# Mutations in a minibinder against a DUF4145 domain-containing protein

Target, a DUF4145 domain-containing protein from Gammaproteobacteria: MNDIAYEQFINVEAEKLIEIFVGDVDQLVQILKAHLYTENFLEKIILATLIRGDKLIEKGNFSYHHKLLICESVDALPDTLVSSLRNLNKLRNKFAHQMDMQISEADVTKVGSPLGNEYTKLKKGKEGRVGYLYSTLLVTICSKLAKIAYHIEHENA

Starting minibinder, 66 residues: MSEEKVLEKFDILTDLIKEALKMPDEAGDPGINGTPEEKKKHIKFREKLKEKFKEKLKKKEKEVDE

Folding the sequences together gives this model.
Amino acid sequence: MNDIAYEQFINVEAEKLIEIFVGDVDQLVQILKAHLYTENFLEKIILATLIRGDKLIEKGNFSYHHKLLICESVDALPDTLVSSLRNLNKLRNKFAHQMDMQISEADVTKVGSPLGNEYTKLKKGKEGRVGYLYSTLLVTICSKLAKIAYHIEHENA
Amino acid sequence: MSEEKVLEKFDILTDLIKEALKMPDEAGDPGINGTPEEKKKHIKFREKLKEKFKEKLKKKEKEVDE
């Protein structure tokens, strides 16, 4: 990949992530956008790993849950990240049904705890700061998935 | 460009966003009660963050090339 294509990729991702996490964005908007961001990378993994993954994405009309199962079935993601993404999807769905909901520390822990020691490190210094922990966890998950998808796309090129 | 260099730049981006998240809640998200001036200040903060990211990328590229 030449320097121009690389620069465009990084600048696009920077714009997306800053828009999601920095600005006038509340917790519901953050999880909806983070969920969409992660879903787009699940799709990229499917496209990169399956010979006709384009047909699955185009014709399958699959949910987030199904895309995650497909990624899991091709062994594209660590089990810990799969569990966190599955719980992210559940939290996003819960929020969509209760839009005035307050995010609790238990909600955040359910999404983050499958990451093990990494989540323990994220919690350090954030006790009682649920919103801060929440946003930090979401950006961490988005970044982890984006890096894995980038690796898969460029390993198969 | 190597995959390693791309992953390093994602780490720089992630770290920069995590530093931005340390802002006090009222300062980082003016919300419904925010004044127009507070909202403009936050927009300028986002633009400065994007600019700082680009500056960090340029410094990293020079260090690697050296």

The site was largely helical. Binder helix 1 lay along the target's nonpolar F9, I10, L17, I18 and V139 and reached its K147 and H151, while helix 2 covered the target from I10 to G23. All structures and binding outcomes were predicted, not measured. Each mutation was made on the current lead, the best design at that point.

## I17K

All told, the I17K variant was predicted to bind more weakly than the starting design. In helix 1, I17 had rested against target L17, I18 and V139. The variant could not be placed reliably, and burying a charge among these nonpolar residues was the likely cost.

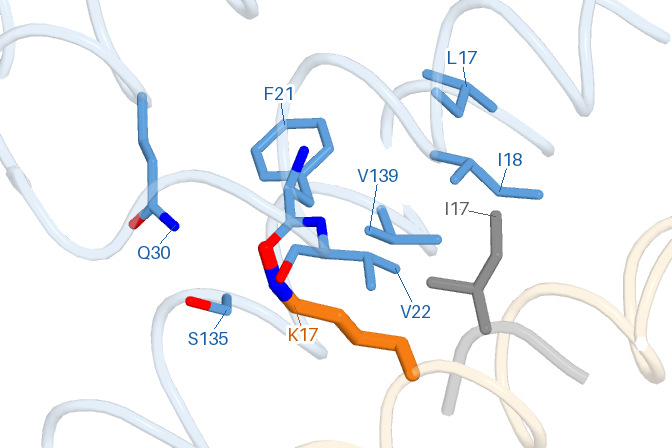
I17K beside target L17, I18 and V139, with the old side chain gray, the new one orange and target residues blue. Dashes in these pictures mark polar contacts in a single prediction; a bond that most other predictions lack is treated as absent in the text.

## F10D

Modelling placed F10D below the current lead. The ring of F10, in helix 1, had sat among target F9, I10, E13, A146 and K147. No dependable pose emerged for aspartate, which was probably too small and polar for this pocket.

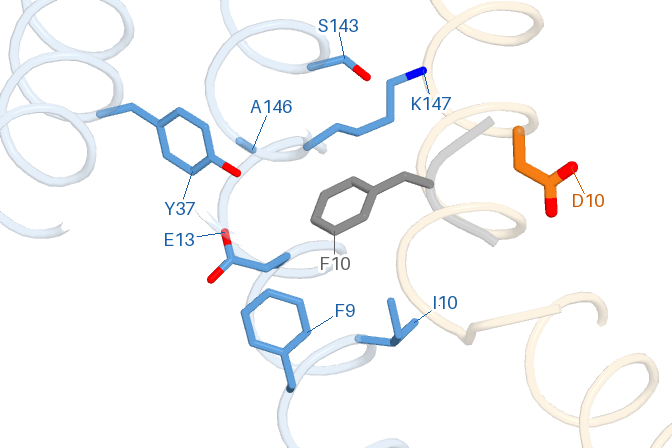
F10D laid onto the earlier pose, near target F9, I10 and A146.

## F53L

Following F53L, the binder was expected to bind far more strongly, and it became the current lead. In helix 2, phenylalanine had touched target I10 and A14, whereas leucine met target I18 in a shifted pose. Helix 1 also traded contacts: binder L7 gained target Y150, while binder L13 left target L17 and I18. The smaller side chain may have let both helices settle better.

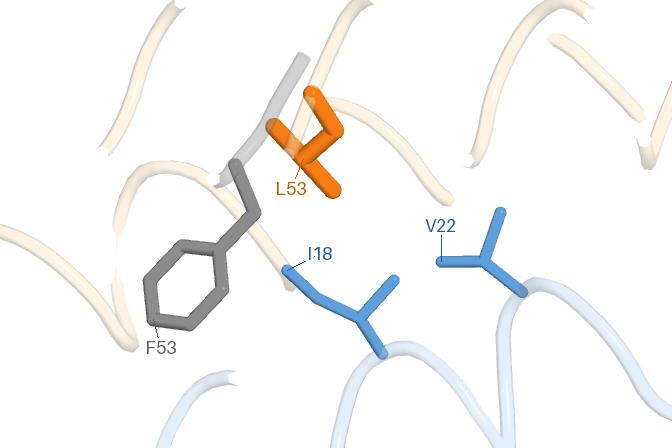
F53L near target I18 and V22, with the old binder laid onto the new pose.

## D11A

Computationally, the binder carrying D11A bound much less favorably than the current lead. D11, in helix 1, had leaned on target K147 and formed a salt bridge with it. Alanine cannot pair with that charge, which may explain why no reliable pose was found.

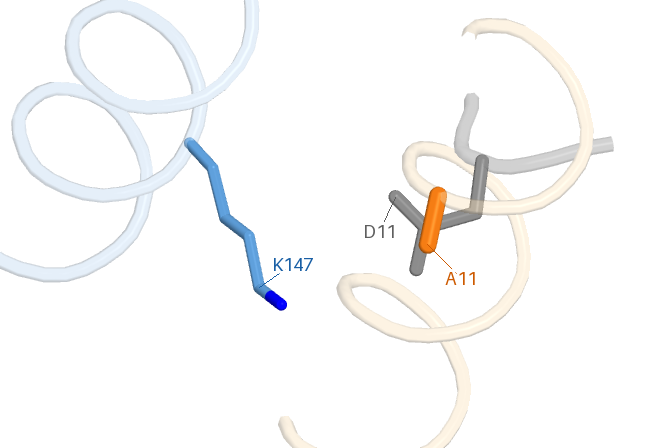
D11A beside target K147.

## R46G

Overall, R46G was predicted to weaken binding greatly. From helix 2, R46 had hydrogen-bonded to the backbone of target F21, V22 and D24 and touched target V25. Glycine only grazed target G23 and D24. It presumably removed an anchor at the end of the target helix and may also have loosened its own helix.

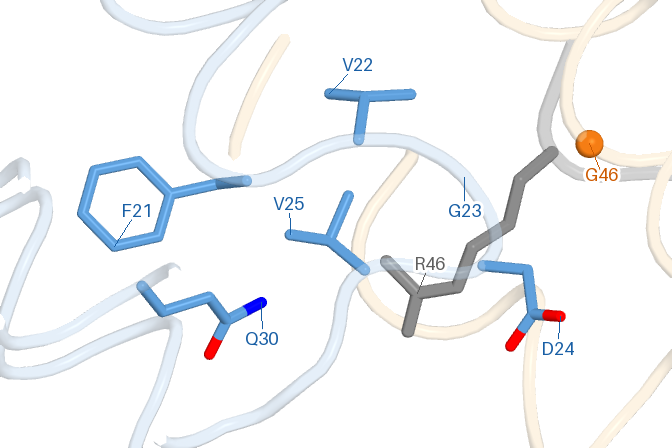
R46G beside target F21 through V25.

## L7W

The prediction put L7W far below the current lead. L7, in helix 1, had fitted against target K147 and Y150. The variant's placement was uncertain, possibly because the indole ring was too bulky for that space.

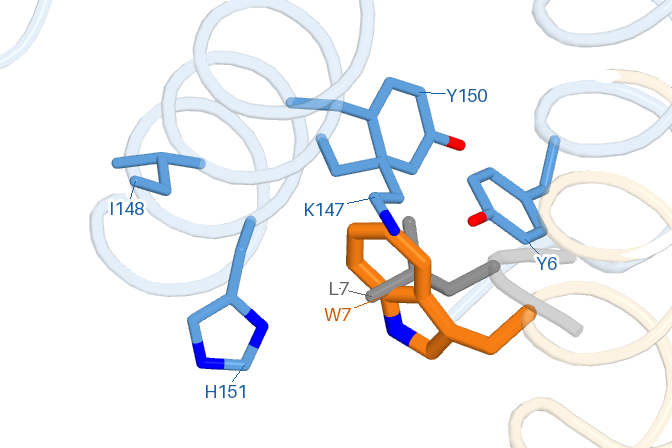
L7W near target K147, Y150 and H151.

## L21M

After L21M, the binder was expected to bind more weakly. Methionine kept this helix 1 position's contacts with target F21, Y132 and S135 and added target T136, while contacts elsewhere were both gained and lost. These changes did not clearly explain the decline.

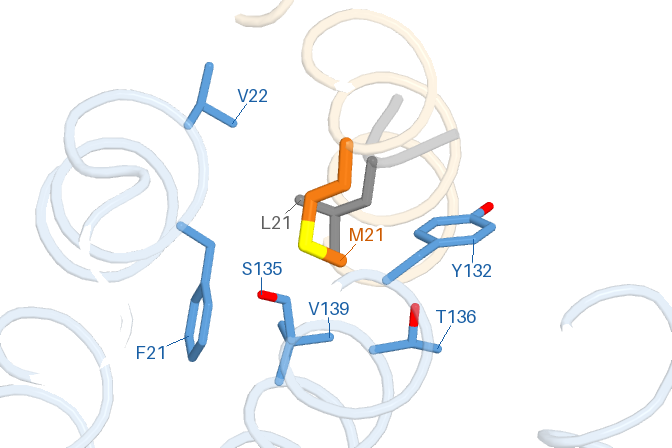
L21M among target F21, Y132, S135 and T136.

## D25A

In the model, the binder carrying D25A compared unfavorably with the current lead. Late in helix 1, D25 had formed a salt bridge with target R129 and touched target Y132. Alanine kept only the tyrosine contact, and binder R46 lost its hydrogen bond to the backbone of target D24. The missing charge pair was the likely cause.

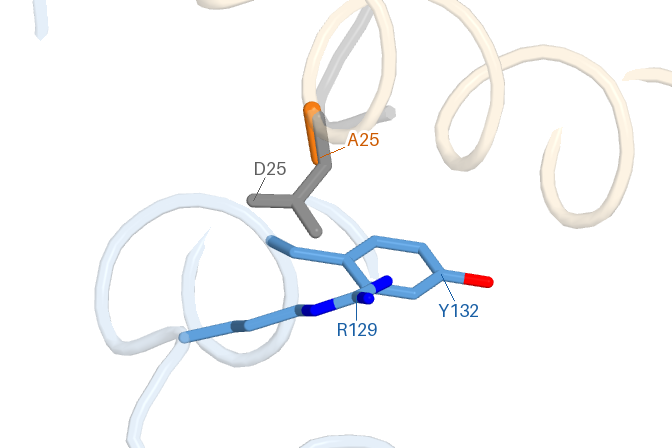
D25A beside target R129 and Y132.

## L21H

The L21H variant was predicted to bind far more weakly. Leucine had nestled against target F21, Y132 and S135, but histidine gave no trustworthy pose. A rigid, polar ring probably suited this partly aromatic patch poorly.

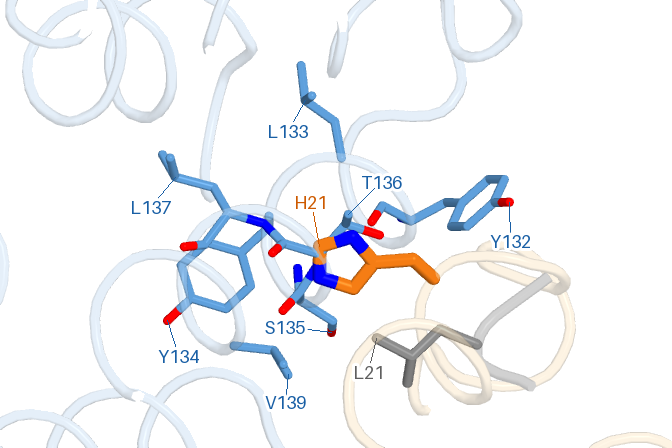
L21H laid onto the earlier pose, near target Y132, S135 and T136.

## K22I

Computed binding ranked K22I below the current lead. K22, in helix 1, had lain against target Y132, whereas isoleucine only brushed target K126 and Y132. Binder L21 also lost that tyrosine, suggesting that the long, flexible lysine helped seat this end of the helix.

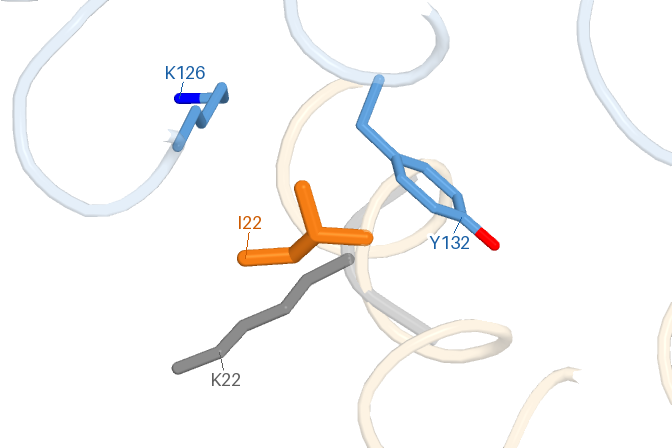
K22I near target K126 and Y132.

## E61W

Following E61W, predicted binding was stronger, and the mutation joined F53L in the current lead. In helix 2, E61 had hydrogen-bonded to target N11 but sat near the like-charged target E7. Tryptophan instead covered target I10 and A14, which binder F53 had once touched. Relief of repulsion and added nonpolar burial may both have contributed.

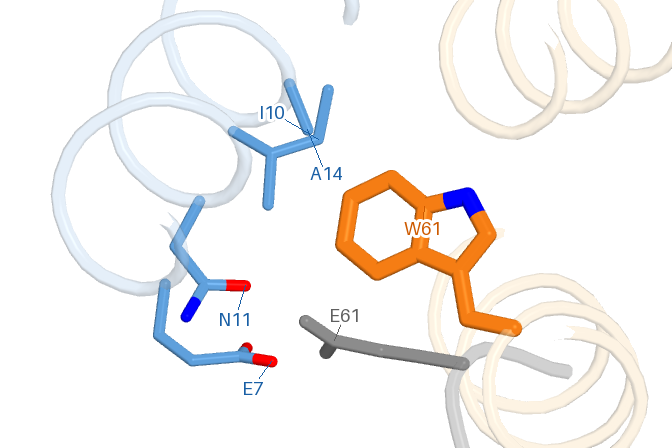
E61W beside target E7, I10, N11 and A14.

## F10D on the F53L/E61W background

Computationally, F10D bound much less favorably than this lead. The phenylalanine had touched its original partners as well as target L17, and aspartate again left the pose unresolved. Both trials suggested that the pocket needed a large nonpolar occupant.

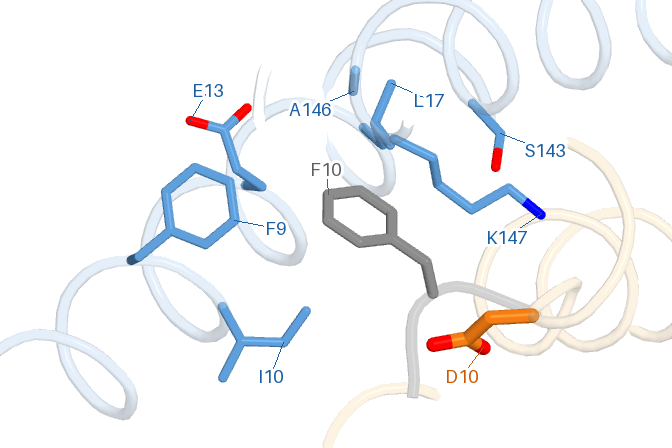
F10D laid onto the earlier pose, near target F9, I10, E13 and L17.

## E3V

All told, E3V made no appreciable difference to predicted binding and was not retained. Early in helix 1, valine kept glutamate's contacts with target Y150, H151 and H154. It lost the hydrogen bond to target H151, which appeared dispensable.

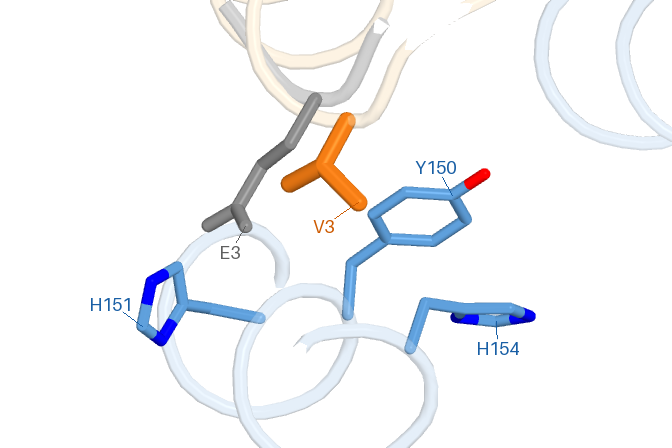
E3V beside target Y150, H151 and H154.

## E3Y

Modelling placed E3Y about level with the current lead, which kept E3. Tyrosine touched the same target residues and preserved the hydrogen bond to target H151. The position seemed tolerant of changes in both size and charge.

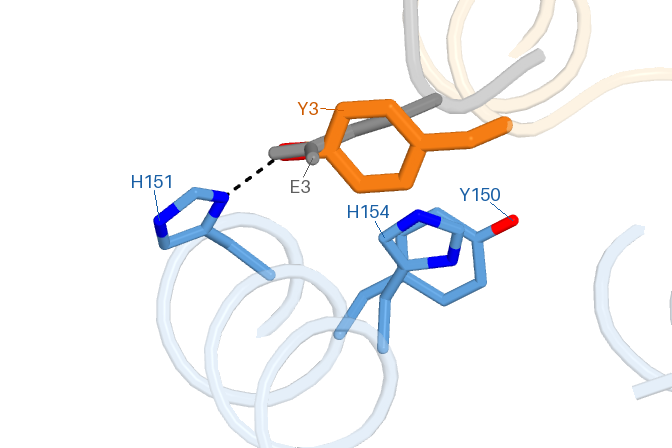
E3Y beside target Y150, H151 and H154.

## K18T

After K18T, the binder was expected to bind about as strongly as before, so the lead was unchanged. K18, in helix 1, had touched target T136 and V139 and hydrogen-bonded to target T140. Threonine kept target T136 and made a backbone hydrogen bond with target Y132, apparently an even exchange.

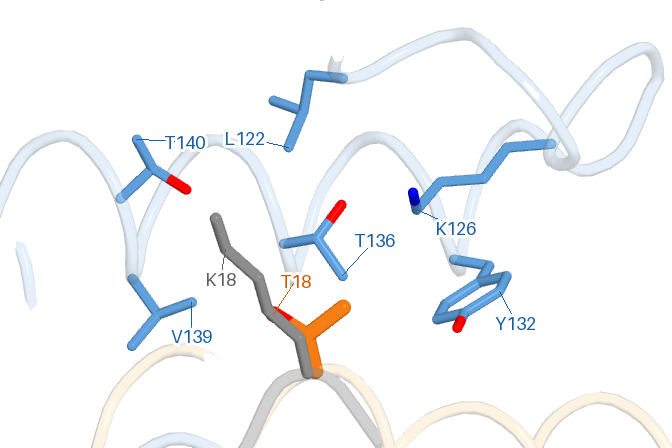
K18T near target Y132, T136, V139 and T140.

## K9E

In the computation, the binder carrying K9E compared very unfavorably with the current lead. K9, in helix 1, had formed a salt bridge with target E7 and touched target I10. Glutamate met only target Y6, and binder W61 also lost target I10. The reversed charge probably turned attraction into repulsion.

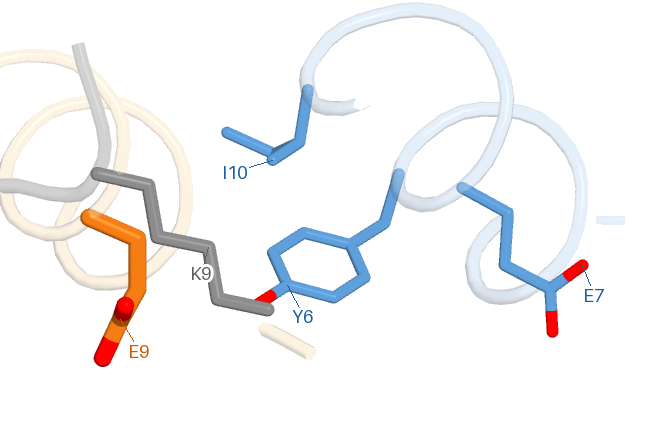
K9E beside target Y6, E7 and I10.

## P24I

The P24I variant was predicted to bind more strongly and became the current lead. P24, late in helix 1, had made no consistent target contact, whereas isoleucine reached target V22. This nonpolar contact plausibly helped, and removing proline may also have steadied the helix.

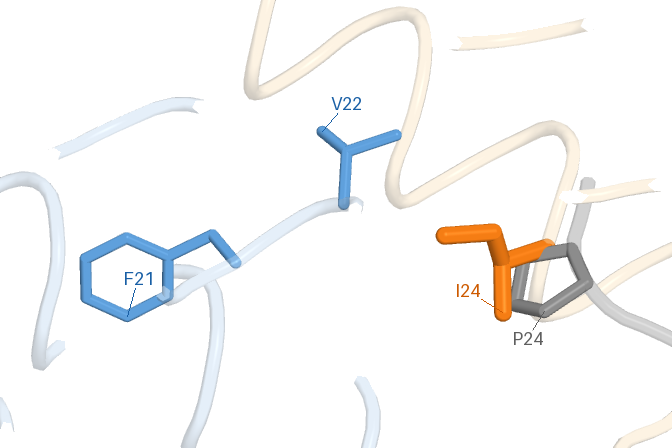
P24I beside target F21 and V22.

## L49Y

The prediction placed L49Y below the current lead. In helix 2, leucine had rested on target V22, which tyrosine scarcely reached. Binder K50 lost that valine too, although binder loop residue I32 gained target Q27 and L28. The larger ring probably fitted poorly against the target helix.

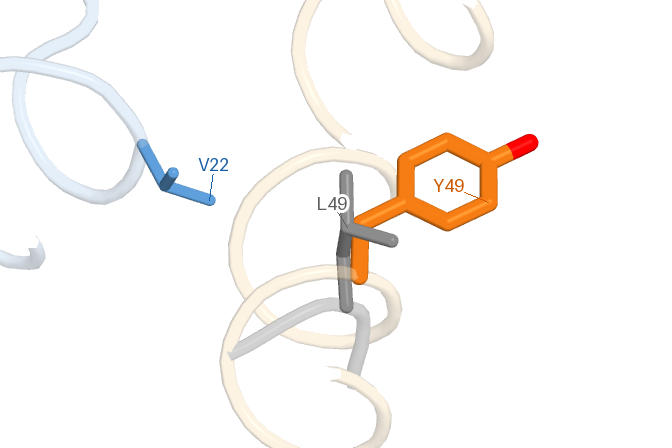
L49Y beside target V22.

## F53L/E61W/P24I

The best design carried F53L/E61W/P24I. It was predicted to bind far more strongly than the start, with a confidently modelled interface.

Final sequence: MSEEKVLEKFDILTDLIKEALKMIDEAGDPGINGTPEEKKKHIKFREKLKEKLKEKLKKKWKEVDE

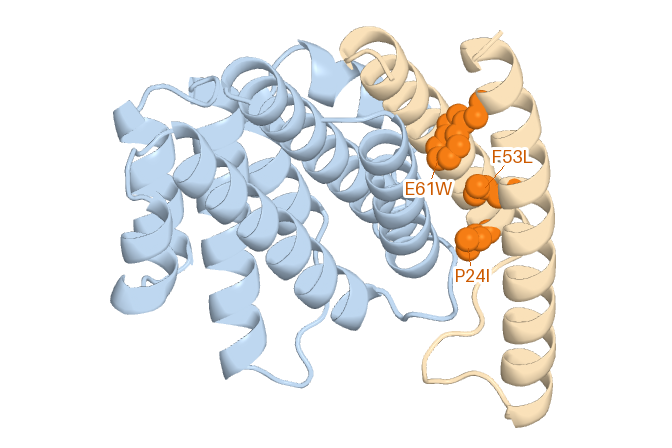
The final complex, with the target pale blue, the binder pale orange and the side chains of binder I24, L53 and W61 as orange spheres.

The predictions favored a nonpolar core on helix 1: an aromatic ring at binder position 10 and aliphatic side chains at 7, 17 and 21. Binder I24 and L49 suited target V22, leucine at binder position 53 suited target I18, and a large aromatic at 61 covered target I10 and A14.

Around that core they favored complementary charges, with binder K9, D11 and D25 facing target E7, K147 and R129, respectively. They also favored binder R46 for hydrogen bonds to the target backbone and binder K22 against target Y132. Binder positions 3 and 18 tolerated the substitutions tried.

By the same predictions, a binder should avoid charged or polar residues in the core, methionine at 21, bulky rings at 7, 49 and 53, loss of the long side chains at 22 and 46, broken salt bridges, and acidic residues near target E7.